Substitutions in a nanobody modelled against a DUF3795 protein

The target was a bacterial DUF3795 domain-containing protein. The site was a largely hydrophobic surface formed by several helices and neighbouring loops, with polar side chains interspersed.

Target sequence: MKQLIACCGLDCESCDARIATVKNDDELREKTAQKWSAMNNAPEITAATINCMGCRADGVKFAYCSDYCEIRKCVSGKGFNTCGDCDELDSCQIVGAVLQHAPGARENLM

Starting nanobody (VHH) sequence: DVQLQASGGGSVQAGGSLRLSCVASQNSSYFFSVGWYRQVPGSQRERVALILFFKADYAGSVEGRFTISRDNAKNSIYLQMNNLKPEDSAVYYCRAESERDYWGQGTQVTVSS

Structure prediction before any mutation:
Amino acid sequence: MKQLIACCGLDCESCDARIATVKNDDELREKTAQKWSAMNNAPEITAATINCMGCRADGVKFAYCSDYCEIRKCVSGKGFNTCGDCDELDSCQIVGAVLQHAPGARENLM
Amino acid sequence: DVQLQASGGGSVQAGGSLRLSCVASQNSSYFFSVGWYRQVPGSQRERVALILFFKADYAGSVEGRFTISRDNAKNSIYLQMNNLKPEDSAVYYCRAESERDYWGQGTQVTVSS
Repeated sequence: MKQLIACCGLDCESCDARIATVKNDDELREKTAQKWSAMNNAPEITAATINCMGCRADGVKFAYCSDYCEIRKCVSGKGFNTCGDCDELDSCQIVGAVLQHAPGARENLM
Repeated sequence: DVQLQASGGGSVQAGGSLRLSCVASQNSSYFFSVGWYRQVPGSQRERVALILFFKADYAGSVEGRFTISRDNAKNSIYLQMNNLKPEDSAVYYCRAESERDYWGQGTQVTVSS
């Protein structure tokens, strides 16, 4: 299992918040904040809040991922590394919707 | 039971704009995926736009012209449609996903040449 694969199987290697953080790229932070705040009508998302080292990595995580993501909470609460460790993966409707929209995520969890 | 109510459709000339709205009957903060689909009679329903977490994805035929967004405080999902073409005419359906898959009833968009 690669370290940058999220609990749900999405790939944090391609996440703009993580990329901006590890490269300390303030232009990318600003672009990402503009995109995410407009997408969610969420003016609290600013360049200063675009910080993430990755879902399963040590360090800072974007507020949604650290505070609200039910998939990450479930994985953490069961003591797993990812949803790939869960016997209910094939029947889970929570992560199942992620896997339906992003089929490569299932392969990342294997 | 969550109900999605779609609105904002109508008739418009080619090159015009419309904004579709979809209001959820309950708190929408639980939806990790929201989207818009469209269907013309005799065809399969096709995905037009999707938000999965913080990534938006668009059908190639609408990319650059359509923008999906959401507002959890208003329990609402939106589709801004610019530079409309006659081939965009369809019934548009909103969709929201959490532990269950919810669909709106649809709103008709008609673009005349």

All structures and binding changes were computed predictions, and none was measured. Numbering is sequential along each chain and follows no antibody scheme. Target residues are labelled as such; all others belong to the nanobody. Each trial modified the working design, the best variant up to that point.

Trial 1 made the substitution E99R in CDR3, where the glutamate lay against target I94. Computed binding went up, and the substitution was kept. The arginine retained that contact and formed a salt bridge with target E70, suggesting that a positive charge suited this acidic neighbour better.

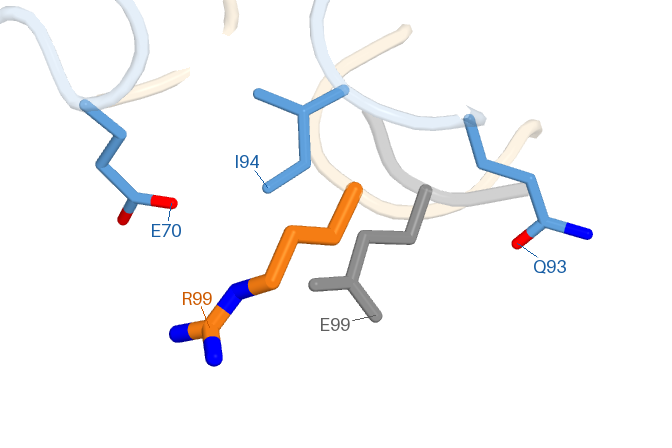
E99R beside target E70, Q93 and I94, with the old side chain gray, the new one orange and target residues blue. Each close-up shows one of several predicted models, with close polar atoms joined by dashes; the text goes by what most predictions agree on, which may be fewer bonds.

Trial 2 introduced F32T in CDR1, replacing a ring that touched target I71 and I94 in the working design. This was predicted to be advantageous and was carried forward. The threonine rested on target A97, while L52 gained contact with target V98. The smaller residue may have let the neighbouring CDR2 settle against the helix.

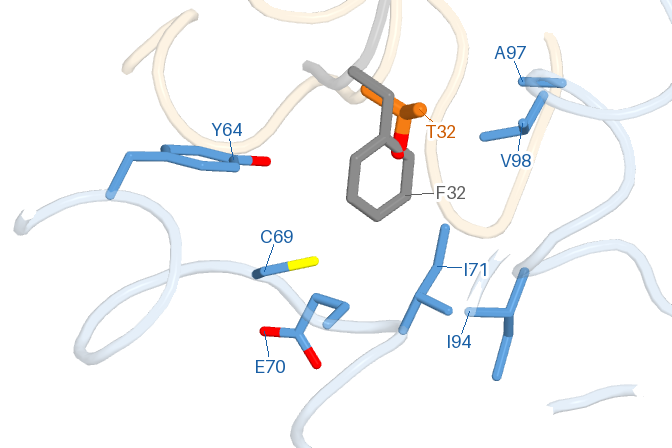
F32T with target I71, I94, A97 and V98.

Trial 3 tested F54I in CDR2, where the phenylalanine sat among target W36, F62 and Y64. The result was a predicted loss. Isoleucine reached target W36, N40 and F62 but not Y64, and framework R70 lost a backbone hydrogen bond to target N41. A branched aliphatic chain probably filled this aromatic cluster less well than a flat ring.

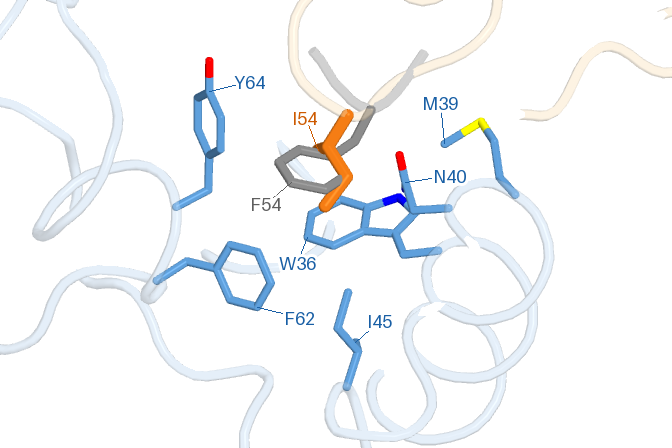
F54I among target W36, N40, F62 and Y64.

In trial 4, A56L enlarged a CDR2 residue that only grazed target M39. It was predicted to be tolerated, but was not adopted. Both L56 and F54 now met target M39 while I51 lost it, so the new contacts may simply have offset the old one.

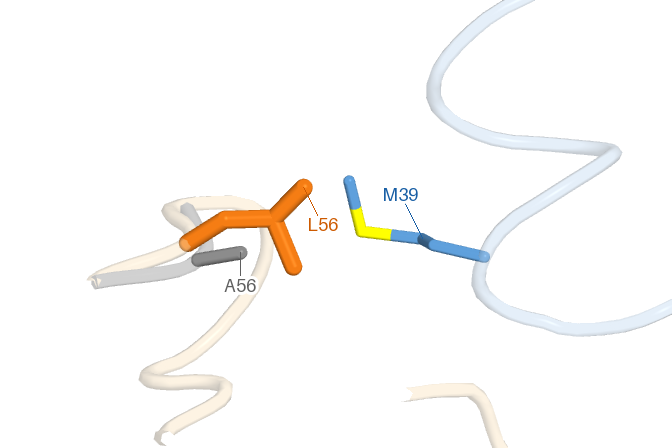
A56L next to target M39.

Trial 5 combined S33A in CDR1 with K55Y in CDR2. The serine had marginal contact with target A97 and H101, and the lysine with target S14 and M39. The pair gave a predicted gain, and both entered the working design. A33 only brushed target H101, and Y55 target C15 and M39, so the contacts did not explain the gain, and neither substitution could be credited alone.

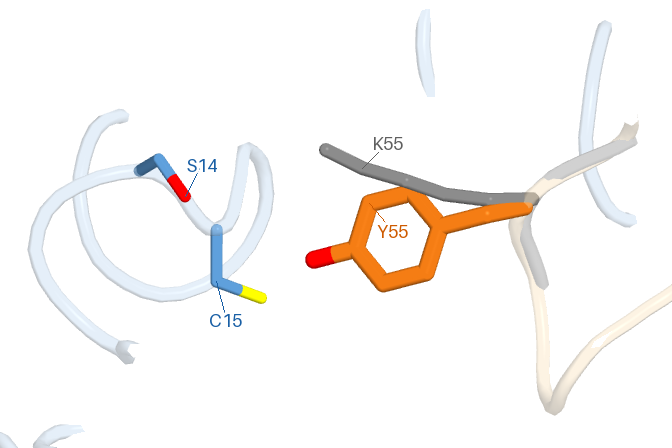
K55Y near target S14 and C15.

Trial 6 placed L50N in CDR2, where the leucine leaned on target H101. Computed binding went down. Asparagine scarcely reached that histidine, and framework R47 lost its hydrogen bond to it, although L52 came into contact. The leucine probably supplied a nonpolar support that held the ring in position.

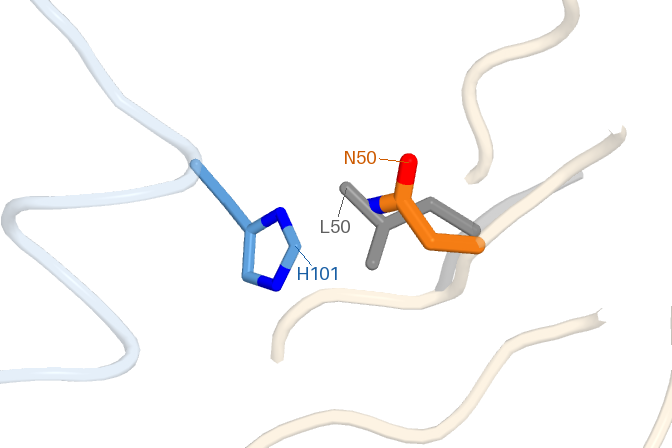
L50N beside target H101.

Trial 7 paired S29E in CDR1 with Y55I in CDR2. S29 lay at the fringe of target E70, and Y55 at that of target C15 and M39. Predicted binding was essentially unchanged, and the pair was set aside. Neither new residue made a lasting contact, consistent with both positions being peripheral.

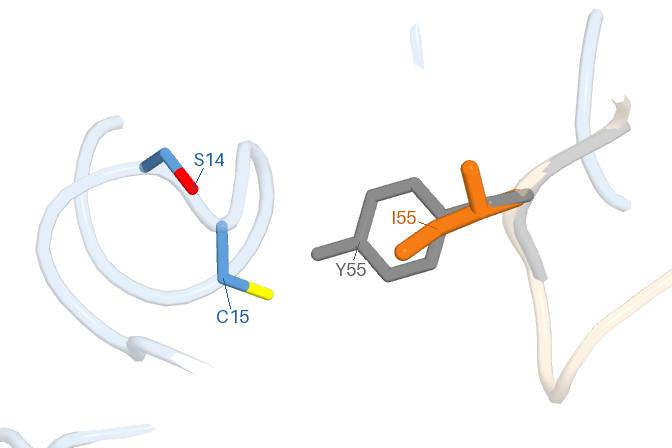
Y55I near target S14 and C15.

Trial 8 tested L52F, at a CDR2 leucine resting on target V98. The variant was predicted to bind much more weakly. The ring touched target L10, V98, H101 and A102, but R95 in CDR3 lost its hydrogen bond to target Q100. Despite the wider contact, the extra bulk may have disturbed the fit against this helix.

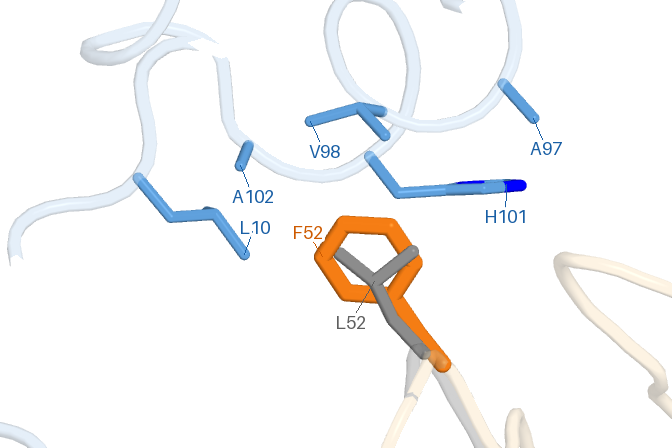
L52F among target L10, V98, H101 and A102.

Trial 9 made S29Q and F53D together. S29 skimmed target E70, whereas F53 in CDR2 nestled against target L10, Y64 and V98. The combination was predicted to be damaging. Q29 had no stable partner, D53 exchanged the hydrophobic contacts for a hydrogen bond to target Y64, and Y30 left target Y68. A charge in a nonpolar patch was the likelier cause, although it was not tested alone.

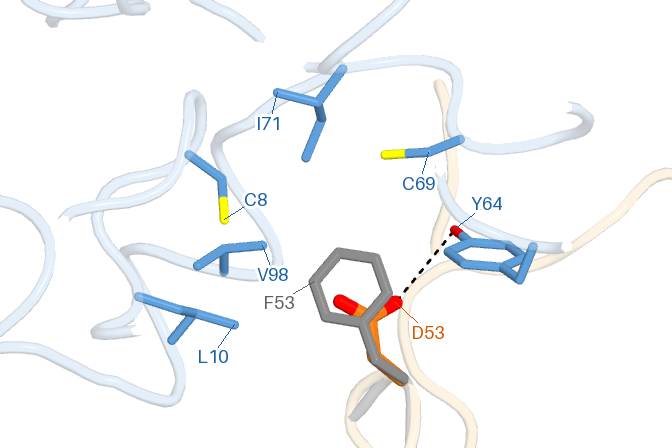
F53D with target L10, Y64 and V98.

In trial 10, I51R replaced a CDR2 isoleucine that lay against target M39. A large predicted loss followed. The complex could not be modelled reliably, so no new contacts could be assigned. A long, charged side chain may have been a poor partner for the methionine.

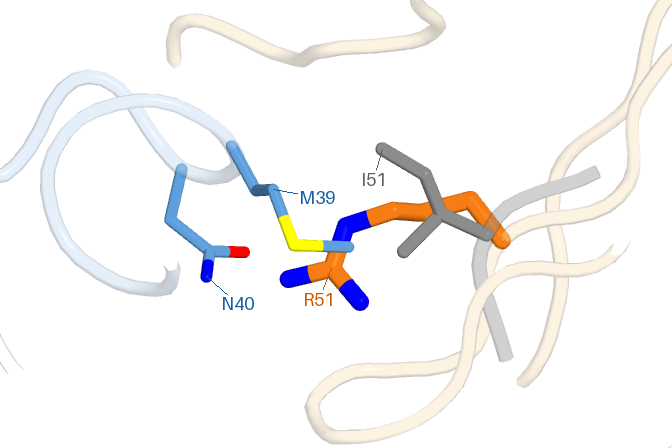
I51R beside target M39 and N40.

Trial 11 introduced F54S, removing the ring that contacted target W36, N40, F62 and Y64. Computed binding went down sharply. Serine retained only target W36, and the hydrogen bond from R95 to target Q100 disappeared. The small polar group presumably left the aromatic cluster mostly unfilled.

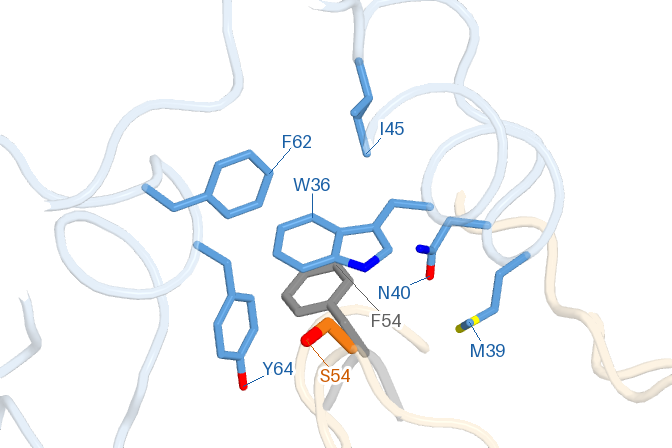
F54S among target W36, N40, F62 and Y64.

Trial 12 tested S98Y in CDR3, where the serine made only glancing contact with target Q93 and I94. The substitution was predicted to be neutral and was not retained. Tyrosine lay against target E70 and hydrogen-bonded to it, perhaps gaining little over that glutamate's interactions with water.

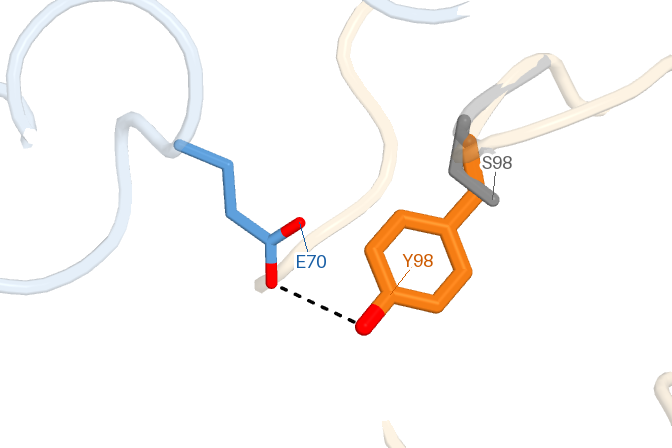
S98Y beside target E70.

Trial 13 made S98M at the same serine, on the margin of target Q93 and I94. Computed binding held level, and the working design stayed as it was. Methionine engaged those residues no more closely, while R99 lost contact with target I94.

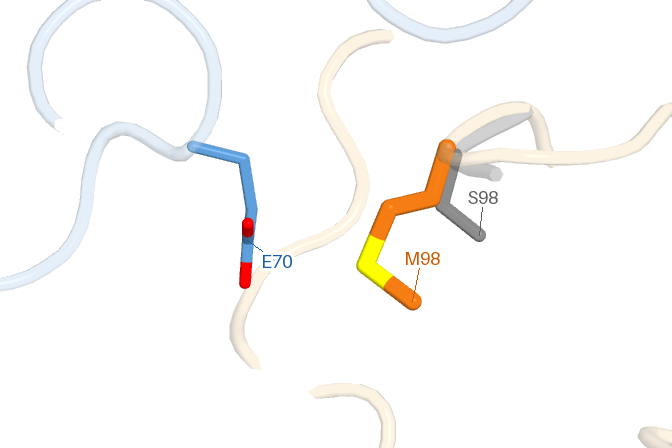
S98M shown with target E70.

In trial 14, F54V replaced the phenylalanine lying among target W36, N40, F62 and Y64. This was predicted to be strongly damaging. Valine kept only target W36, to which it added a backbone hydrogen bond, and F53 reached target C8. Valine and serine both fared worse than isoleucine, suggesting that side-chain size mattered here and that hydrophobicity alone was insufficient.

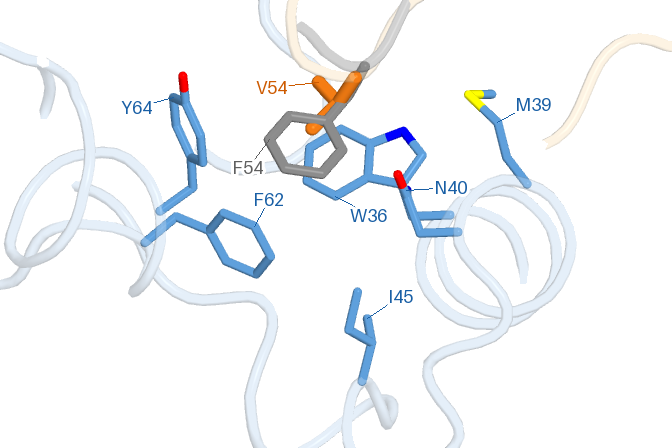
F54V among target W36, N40, F62 and Y64.

Trial 15 introduced S98F at the serine loosely bordering target Q93 and I94. It was predicted to be tolerated, without benefit, and was not kept. The ring rested on target E70. With tyrosine, methionine and phenylalanine all neutral, this position appeared to have room to spare but little to contribute.

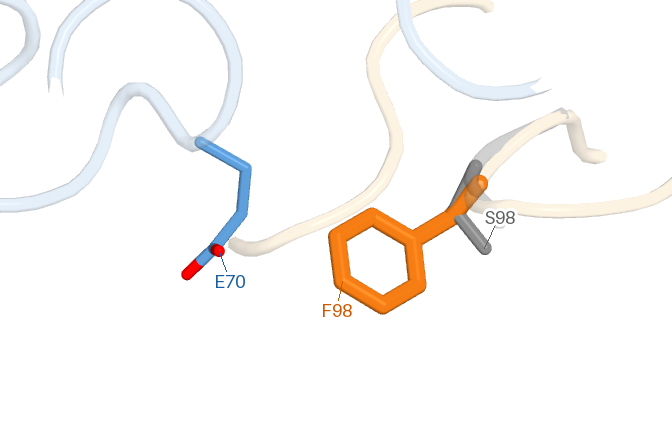
S98F beside target E70.

Trial 16 combined F53Y with E97Y in CDR3. F53 touched target L10, Y64 and V98, while E97 lay on target A97 and hydrogen-bonded to target H101. The variant was predicted to bind more weakly. Y53 preserved its contacts, whereas Y97 met target G96 and A97 without the hydrogen bond, and R99 lost target I94. Either the missing bond or a hydroxyl in the nonpolar patch could have been responsible.

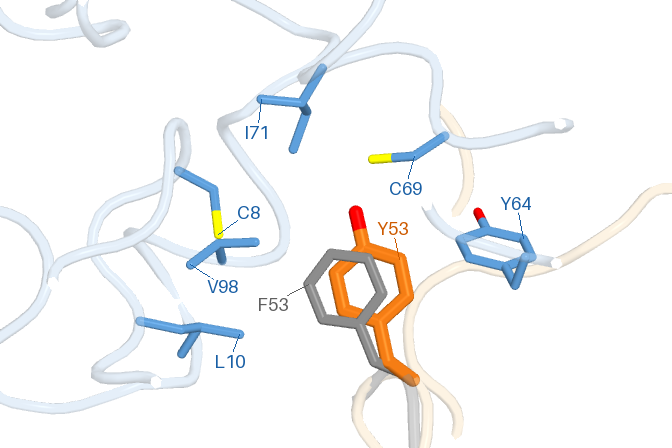
F53Y with target L10, Y64 and V98.

Trial 17 tested I51K, at the isoleucine adjoining target M39. Computed binding fell steeply. Lysine touched target M39 and hydrogen-bonded to target N40, but F53 shifted from target L10 and V98 to target N40, and Y30 from target Y68 to target E70. Together with the arginine result, this suggested that a long cationic residue here upset the wider fit.

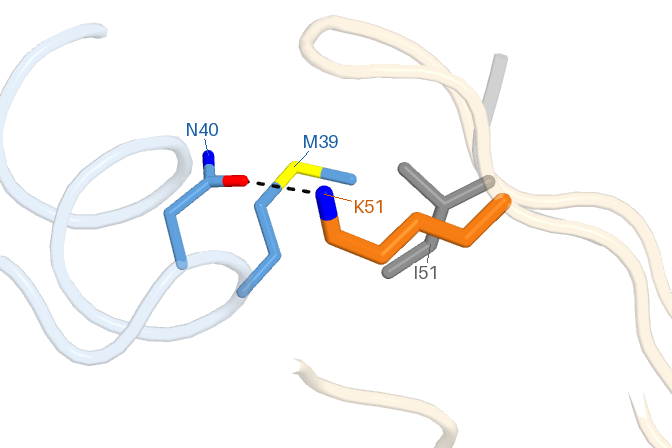
I51K beside target M39 and N40.

The best design overall was the one from trial 5, carrying F32T, S33A, K55Y and E99R. It was predicted to bind much more tightly than the starting nanobody, and its interface was modelled with confidence.

Final sequence: DVQLQASGGGSVQAGGSLRLSCVASQNSSYFTAVGWYRQVPGSQRERVALILFFYADYAGSVEGRFTISRDNAKNSIYLQMNNLKPEDSAVYYCRAESRRDYWGQGTQVTVSS

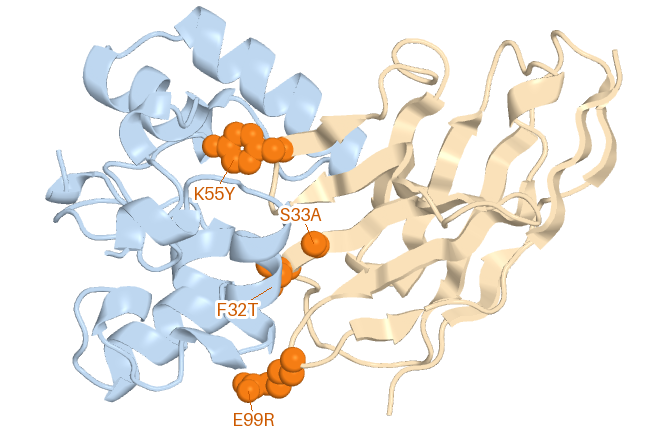
The final complex, with the target pale blue, the nanobody pale orange and side chains that differ from the start as orange spheres.

Overall, the predictions favored a hydrophobic CDR2 at the centre of the interface: phenylalanine at 54 against target W36, F62 and Y64, phenylalanine at 53 against target L10, Y64 and V98, and aliphatic residues at 50, 51 and 52 against target H101, M39 and V98, respectively. Nearby, they preferred threonine to phenylalanine at 32, and arginine at 99 opposite target E70. A33 and Y55 were favored as a pair. Modelled hydrogen bonds surrounded this core, from R47 and E97 to target H101, from R95 to target Q100, and from framework R70 and D71 to target M39 through N41, although none of these nanobody residues was varied alone. Positions 29, 56 and 98 offered no predicted gain. The predictions disfavored smaller residues at 54, positive charge at 51, aromatic bulk at 52, a polar amide at 50 and, less certainly, an acid at 53, even where the substitution created new contacts.